# Side chains at a nanobody interface with a KTSC domain

A tyrosine sits on one strand of the target, an archaeal KTSC domain-containing protein, where the framework, CDR2 and CDR3 of the starting nanobody all meet it. Every structure and change in binding described here is a computational prediction, not an experimental observation.

Target sequence: MTNSKFGQVIAVRKFANGDIELDFYHDDVVTEYRYSSDPSRLGNFPKELAETLASTLSTDICIEIFFGDDGTPTHVELEECDDEDEDDEEEFDEDFVPEES

Starting nanobody: EVQLVESGGGLVKPGGSLRLSCAASGFTISDYDMAWFRQAPGKEREFVSAIFSSGITIYARSVKGRFTISRDNAKNSLYLQMNSLRAEDTAVYYCAAKYGDPTALVYGRPDYWGQGTLVTVSS

The predicted pose of the binder on its target:
């Protein structure tokens, strides 16, 4: 069973100590993820993944974040967001019936 | 001083389209995070869509693929193109603006609200 969330970074906060906070909009909610330079921080978001997500701010890139059974992020997949799929209303052509259009 | 004035609401049949406008004055729209909210009778106001100062756009799942948010910086105006309208889209639609806090805007804590414009989707 895939445990993932698909969405877009809407805010990034980078701190002088190297910490990164991300506001991630997905499924009608905003989830805050944080990389902390404090290695004892429980539930910490991995540094490389946080930097990758932060780099998508102000872009048309959406992200699927995958989680392990313990809730830890394991990897991400990047893709263009829906408004860049070249179809405002034509998404149905790809999913529905090949012989129709 | 600061004003957000919505227009373009009206009566439309299911499956139809409508374009809402929000004219802003007293601030520069491109410096702000802008959003549409709606409130149906007997329900709480709910998030519809936002366009952030960064240019990023997001949509509630209930409208994604049918609604398009945009802005015209020269006219200092925000728009919502609403296609494939359904009865459940019936609501008063509100324009909202927030400076520098996308999450607060998404959760209905803007700096400014408009007065609202009524959209009725009825057979």
């Amino acid at each position: 069973m895939t445990n993932s969330k698909f969405g877009q970074v809407i805010a990034v906060r980078k701190f002088a100590n190297g910490d990164i906070e991300l506001d991630f909009y997905h499924d009608d909610v905003v989830t805050e993820y944080r990389y902390s330079s404090d290695p004892s921080r429980l539930g910490n978001f991995p540094k490389e993944l946080a930097e990758t997500l932060a780099s998508t701010l102000s872009t048309d890139i959406c992200i699927e974040i995958f989680f392990g059974d313990d809730g830890t992020p394991t990897h991400v997949e990047l893709e263009e967001c829906d408004d860049e799929d070249e179809d405002d209303e034509e998404e149905f052509d790809e999913d529905f019936v090949p012989e129709e259009s | 001083e600061v004003q957000l004035v919505e227009s373009g609401g009206g009566l439309v049949k299911p499956g139809g389209s409508l374009r809402l406008s929000c004219a802003a004055s007293g601030f520069t729209i491109s410096d702000y995070d802008m959003a549409w909210f709606r409130q149906a009778p007997g329900k709480e106001r709910e998030f519809v869509s936002a366009i952030f100062s960064s240019g990023i756009t997001i949509y509630a799942r209930s409208v994604k693929g049918r609604f398009t948010i945009s802005r015209d910086n020269a006219k200092n105006s925000l728009y919502l193109q609403m296609n494939s309208l359904r009865a459940e889209d019936t609501a008063v639609y509100y324009c909202a603006a927030k400076y520098g806090d996308p999450t607060a805007l998404v959760y209905g804590r803007p700096d400014y609200w408009g007065q609202g414009t009524l959209v009725t989707v009825s057979s």

Residues are numbered sequentially along each chain, without an antibody scheme, which makes that tyrosine Y25. Each design carries one swap in the binder and is compared with the parent sequence, the best design up to that point.

## CDR2 and the target strands

Q: What does F52W do in CDR2?

A: It is expected to hurt badly. Binder F52 rests against target I10, but with tryptophan the nanobody cannot be placed reliably. The double ring may be too large for a spot that fits a phenyl group. F52 stays.

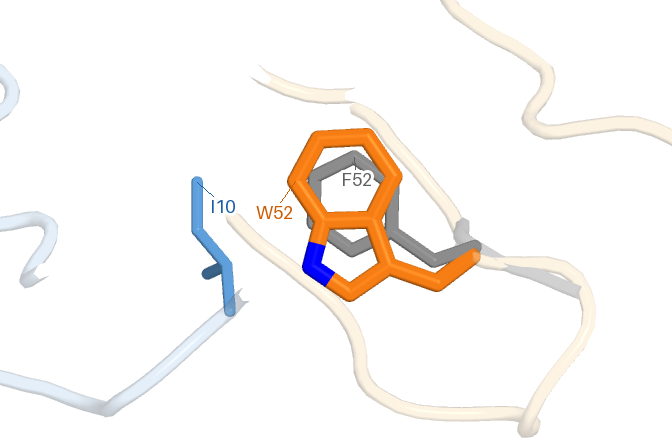
F52W is overlaid on the parent pose beside target I10, with the old side chain gray, the new one orange and the target blue. The close-ups each come from a single predicted structure, whose polar contacts are dashed; some don't hold up in repeat predictions, and the text doesn't count them.

Q: How does I56R, also in CDR2, fare?

A: It outperforms the parent sequence in silico. The isoleucine lies against target Q8, L57 and S58. Arginine keeps the Q8 contact and hydrogen-bonds to the target backbone at V9, T56, T59 and I61, while binder T57 gains a backbone hydrogen bond to target Q8. The benefit probably comes from engaging backbone groups that a hydrocarbon side chain cannot bond to. R56 is carried forward.

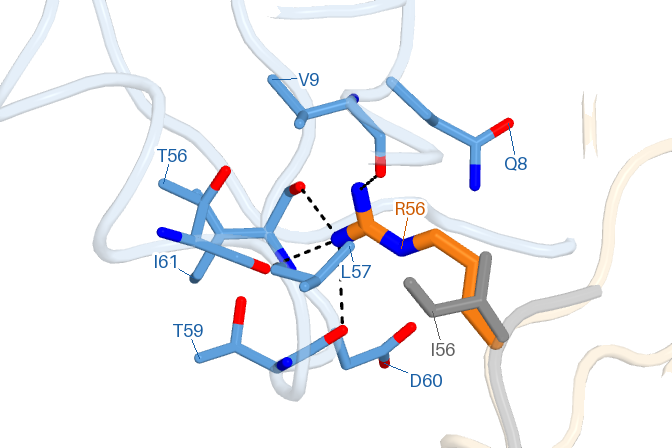
I56R is shown among target Q8, V9, T56, L57, T59 and I61.

Q: What about arginine two positions along, I58R?

A: This design underperforms severely in silico. Binder I58 touches target I10 and Y25, and no dependable complex emerges once it is replaced. A long, charged side chain is likely a poor partner for these largely nonpolar groups. I58 is kept.

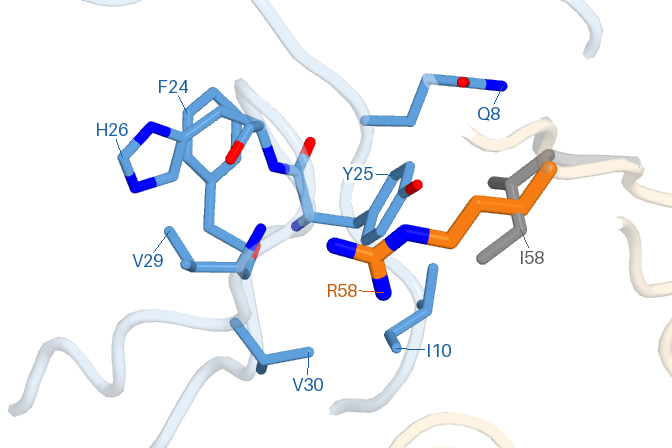
I58R is laid onto the parent pose near target Q8, I10, Y25 and V30.

## CDR3 beside target D23 and V30

Q: What follows from Y107F, which removes a hydroxyl?

A: The swap is expected to hurt greatly. Binder Y107 leans on target V30 and hydrogen-bonds to its backbone, whereas the phenylalanine design has no trustworthy placement. Since the ring is preserved, the hydroxyl's hydrogen bond is the likely loss. Y107 remains.

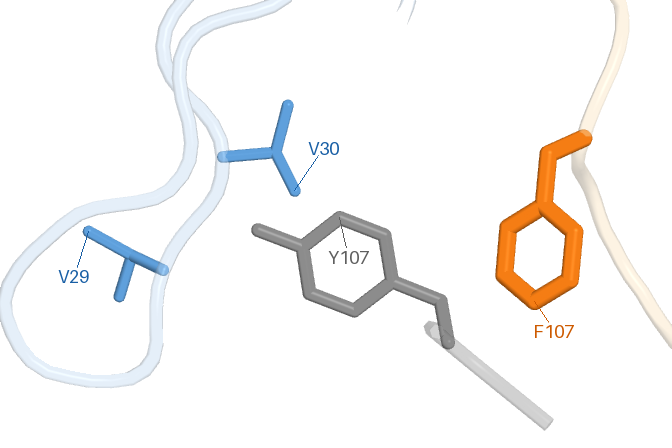
Y107F is superimposed on the parent pose with target V29 and V30.

Q: How does T103H compare with the parent sequence?

A: It underperforms by a wide margin in silico and is dropped. Binder T103 hydrogen-bonds to target D23 and touches target V30. Histidine can form hydrogen bonds too, yet the docking becomes uncertain, which suggests that its ring does not fit where the compact threonine sits.

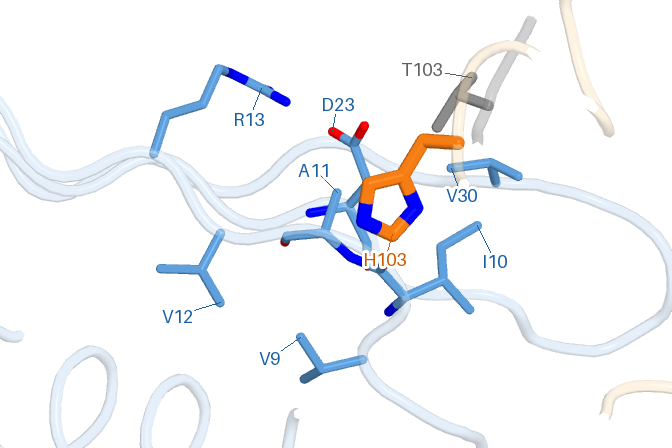
T103H is overlaid on the parent pose near target I10, R13, D23 and V30.

Q: And T103Y at the same position?

A: Tyrosine is expected to hurt heavily. No convincing arrangement replaces the threonine's contacts with target D23 and V30. Tyrosine retains a hydroxyl but holds it at the end of a large ring, so size again seems to be the trouble. T103 stays.

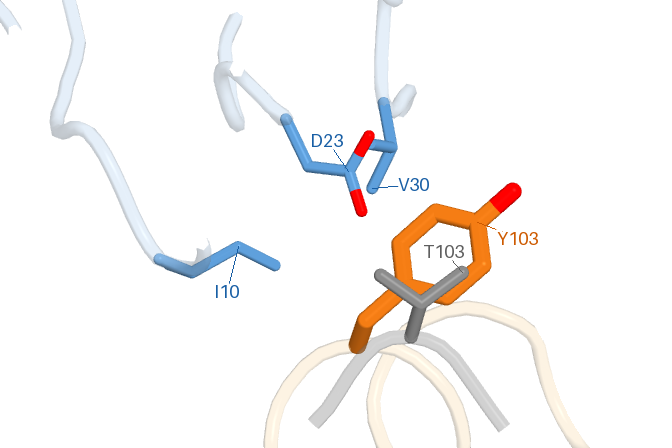
T103Y is shown with target I10, D23 and V30.

## CDR2 near target V9, I10 and S58

Q: What is the effect of R56Q?

A: It is expected to help. Arginine touches target Q8 and bonds to the target backbone at V9, T56, T59 and I61. Glutamine keeps the V9 bond, and it both rests on target S58 and bonds to that residue's backbone. Elsewhere, binder S54 regains contact with target S58, and binder P102 loses contact with target A11.

The contacts alone do not explain the gain, since glutamine reaches less of the backbone. A shorter, neutral amide may be cheaper to immobilize and strip of water, or may let CDR2 settle closer to the target loop. Q56 joins the parent sequence.

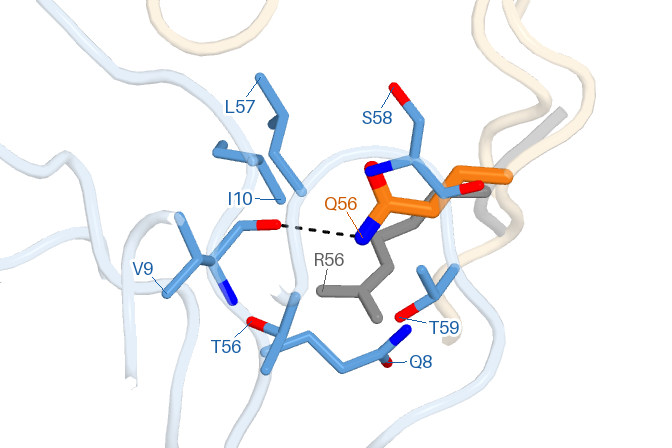
R56Q is shown among target Q8, V9, T56, S58 and T59.

Q: What happens with F52P?

A: In silico it underperforms sharply. The nanobody adopts a different pose, in which proline makes no consistent contact with the target. Losing the aromatic surface against target I10 could be responsible, as could proline's constraint on the CDR2 backbone. F52 is retained.

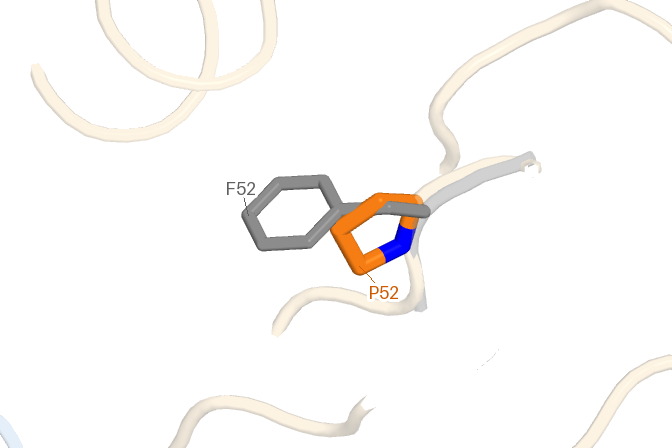
F52P is shown with the parent binder laid onto the new pose, where no target residue is near enough to draw.

## The surface around target Y25 and D23

Q: How does V106W in CDR3 perform?

A: This swap is expected to hurt a great deal. Binder V106 nestles against target Y25 and V30, and tryptophan leaves the complex poorly defined. There is probably room for a small branched group here but not for an indole. V106 stays.

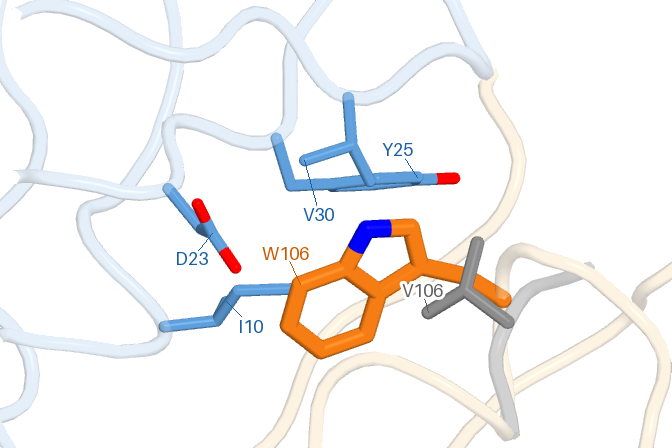
V106W is laid onto the parent pose beside target I10, D23, Y25 and V30.

Q: What does I58K do in CDR2?

A: Lysine underperforms markedly in silico and is not kept. In the current parent sequence, binder I58 lies against target Q8 and Y25, while the lysine design finds no reliable position. As with arginine, the likely cost is a flexible, charged chain in place of a compact nonpolar one.

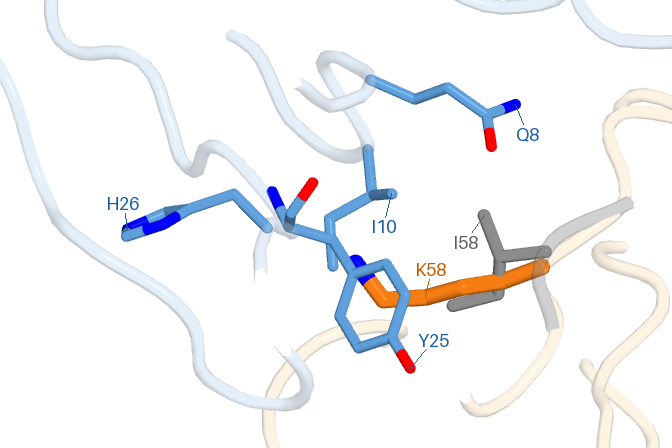
I58K is overlaid on the parent pose with target Q8, I10, Y25 and H26.

Q: What comes of T103V in CDR3?

A: It is expected to make little difference. Valine has nearly the shape of threonine, and although it gives up the hydrogen bond to target D23, it still touches both D23 and V30. Set beside histidine and tyrosine, this suggests that size matters more here than the hydrogen bond. With no clear gain, the parent sequence keeps T103.

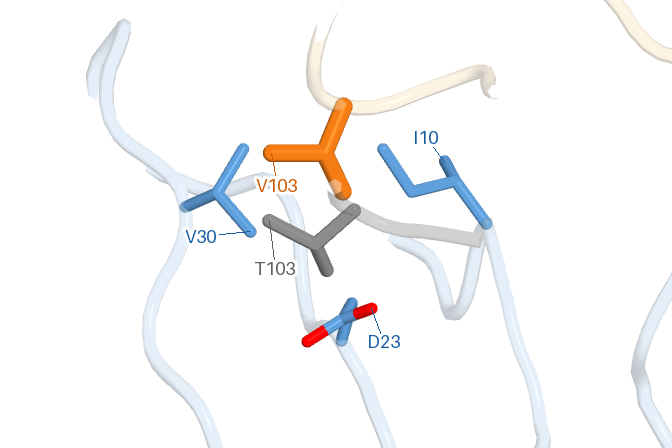
T103V is shown next to target I10, D23 and V30.

Q: How does a negative charge fare in CDR2, with I58D?

A: It is expected to hurt severely. The isoleucine's contacts with target Q8 and Y25 give way to an unresolved binding mode. Because both signs of charge do poorly, lost nonpolar contact is a plausible common cause, and the site's acidic residues may also repel aspartate. I58 remains.

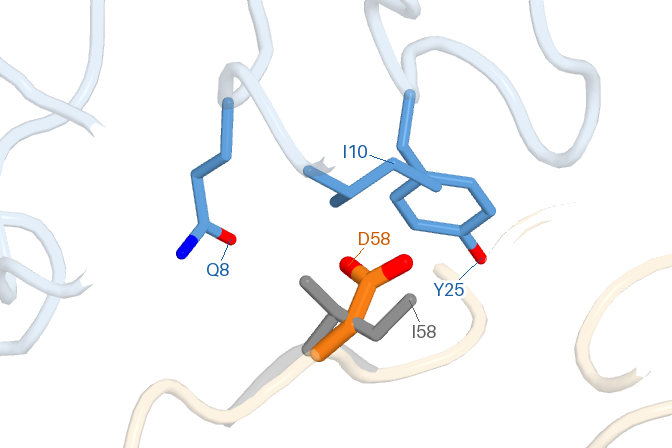
I58D is superimposed on the parent pose near target Q8, I10 and Y25.

## The strand carrying target Q8 and I10

Q: What is the result of P102E in CDR3?

A: The design greatly underperforms its parent in silico. Binder P102 sits against target I10, and with glutamate no credible complex is predicted. The swap puts a charge beside a hydrophobic residue and removes a restraint on the loop, and either could account for the loss. P102 is kept.

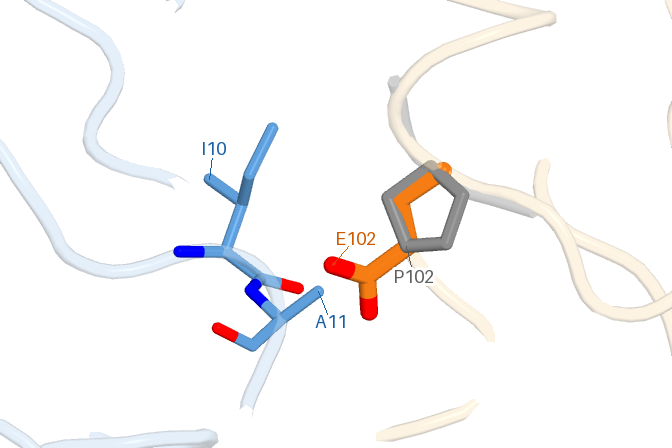
P102E is laid onto the parent pose beside target I10 and A11.

Q: What about a neutral amide in CDR2, I58N?

A: Asparagine is expected to hurt substantially, so it is set aside. Where isoleucine covers target Q8 and Y25, this design cannot be docked with any certainty. Charge is apparently not the whole problem at this position, since an uncharged polar group also fails to stand in for isoleucine.

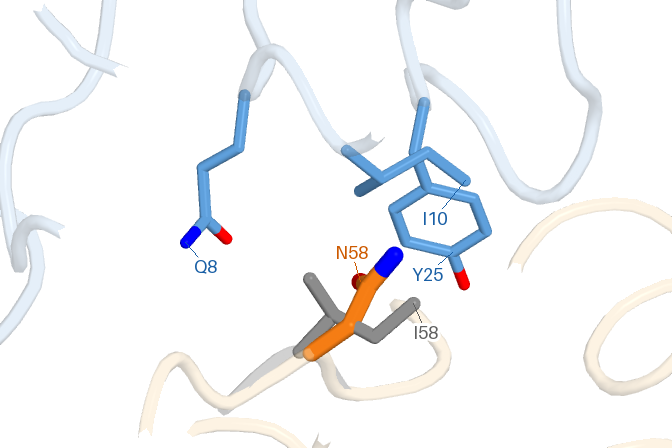
I58N is overlaid on the parent pose with target Q8, I10 and Y25.

Q: How does F52G in CDR2 compare?

A: It underperforms drastically in silico. Glycine has no side chain to set against target I10, it may loosen the loop, and the nanobody's placement becomes unclear. Together with tryptophan and proline, it points to a need for phenylalanine's particular size and shape. F52 stays.

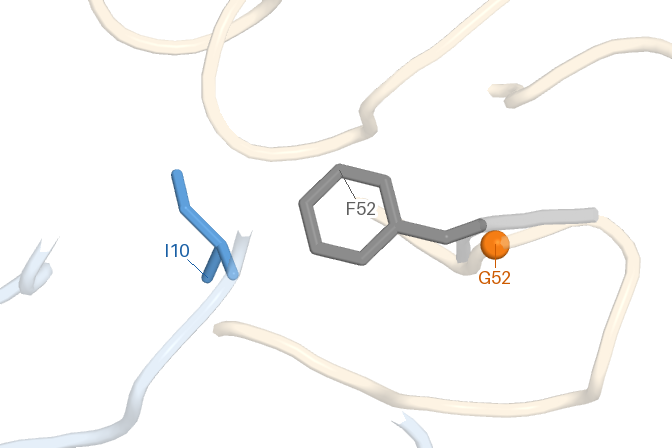
F52G is superimposed on the parent pose next to target I10.

Q: What does an aromatic ring do in CDR2, with I58Y?

A: This swap is expected to hurt badly. Tyrosine might in principle stack on target Y25, but no well-defined interface takes over from the isoleucine's contacts with target Q8 and Y25. Every replacement tried here fits the inference that the spot prefers a compact, branched hydrocarbon. I58 is retained.

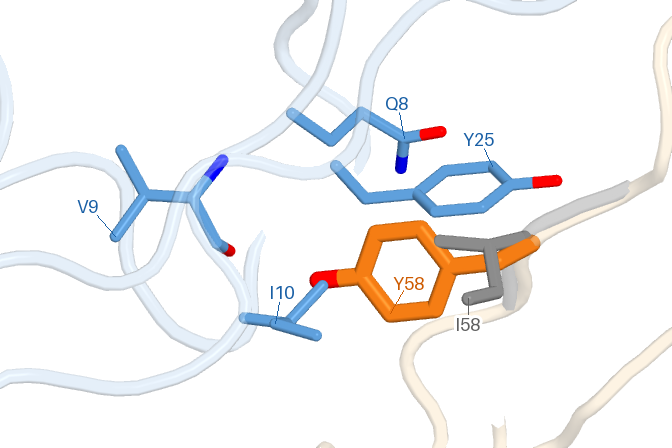
I58Y is laid onto the parent pose among target Q8, V9, I10 and Y25.

## The whole interface

The best design is the one produced by R56Q: EVQLVESGGGLVKPGGSLRLSCAASGFTISDYDMAWFRQAPGKEREFVSAIFSSGQTIYARSVKGRFTISRDNAKNSLYLQMNSLRAEDTAVYYCAAKYGDPTALVYGRPDYWGQGTLVTVSS

Its only net change is I56Q, reached by way of arginine. It far outperforms the starting nanobody in silico, and its interface is predicted with confidence.

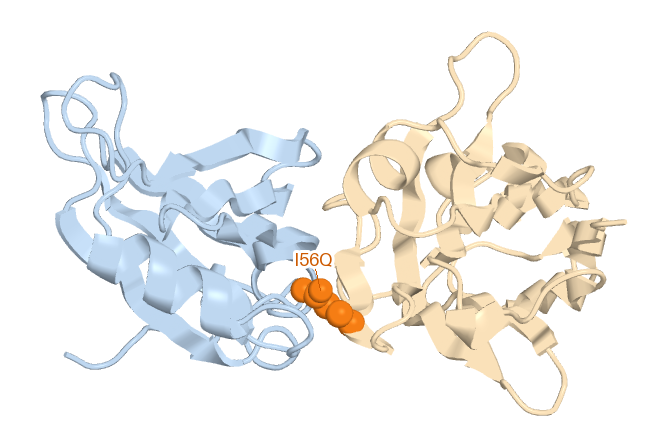
The final complex is shown with the target pale blue, the binder pale orange and the I56Q side chain as orange spheres.

The predictions favor a binder that covers the target's strands with closely fitted nonpolar groups. Binder F52 and P102 meet target I10, binder I58 meets target Q8 and Y25, and binder V106 meets target Y25 and V30. Binder position 103 suits a small branched residue, either threonine or valine. Binder F47 and Y59 also contact target Y25, and binder R61 reaches target D27 and D28, though no swap tests their importance.

Polar groups are favored where they can reach the target's backbone. At binder position 56, glutamine bonding to target V9 and S58 is preferred to arginine, and both are preferred to isoleucine. At binder position 107, the preference is for tyrosine, with its bond to target V30.

The predictions argue against removing that hydroxyl, placing bulky rings at binder 58, 103 or 106, adding charge at 58 or 102, putting a polar amide at 58, or trading F52 for a larger or much smaller residue.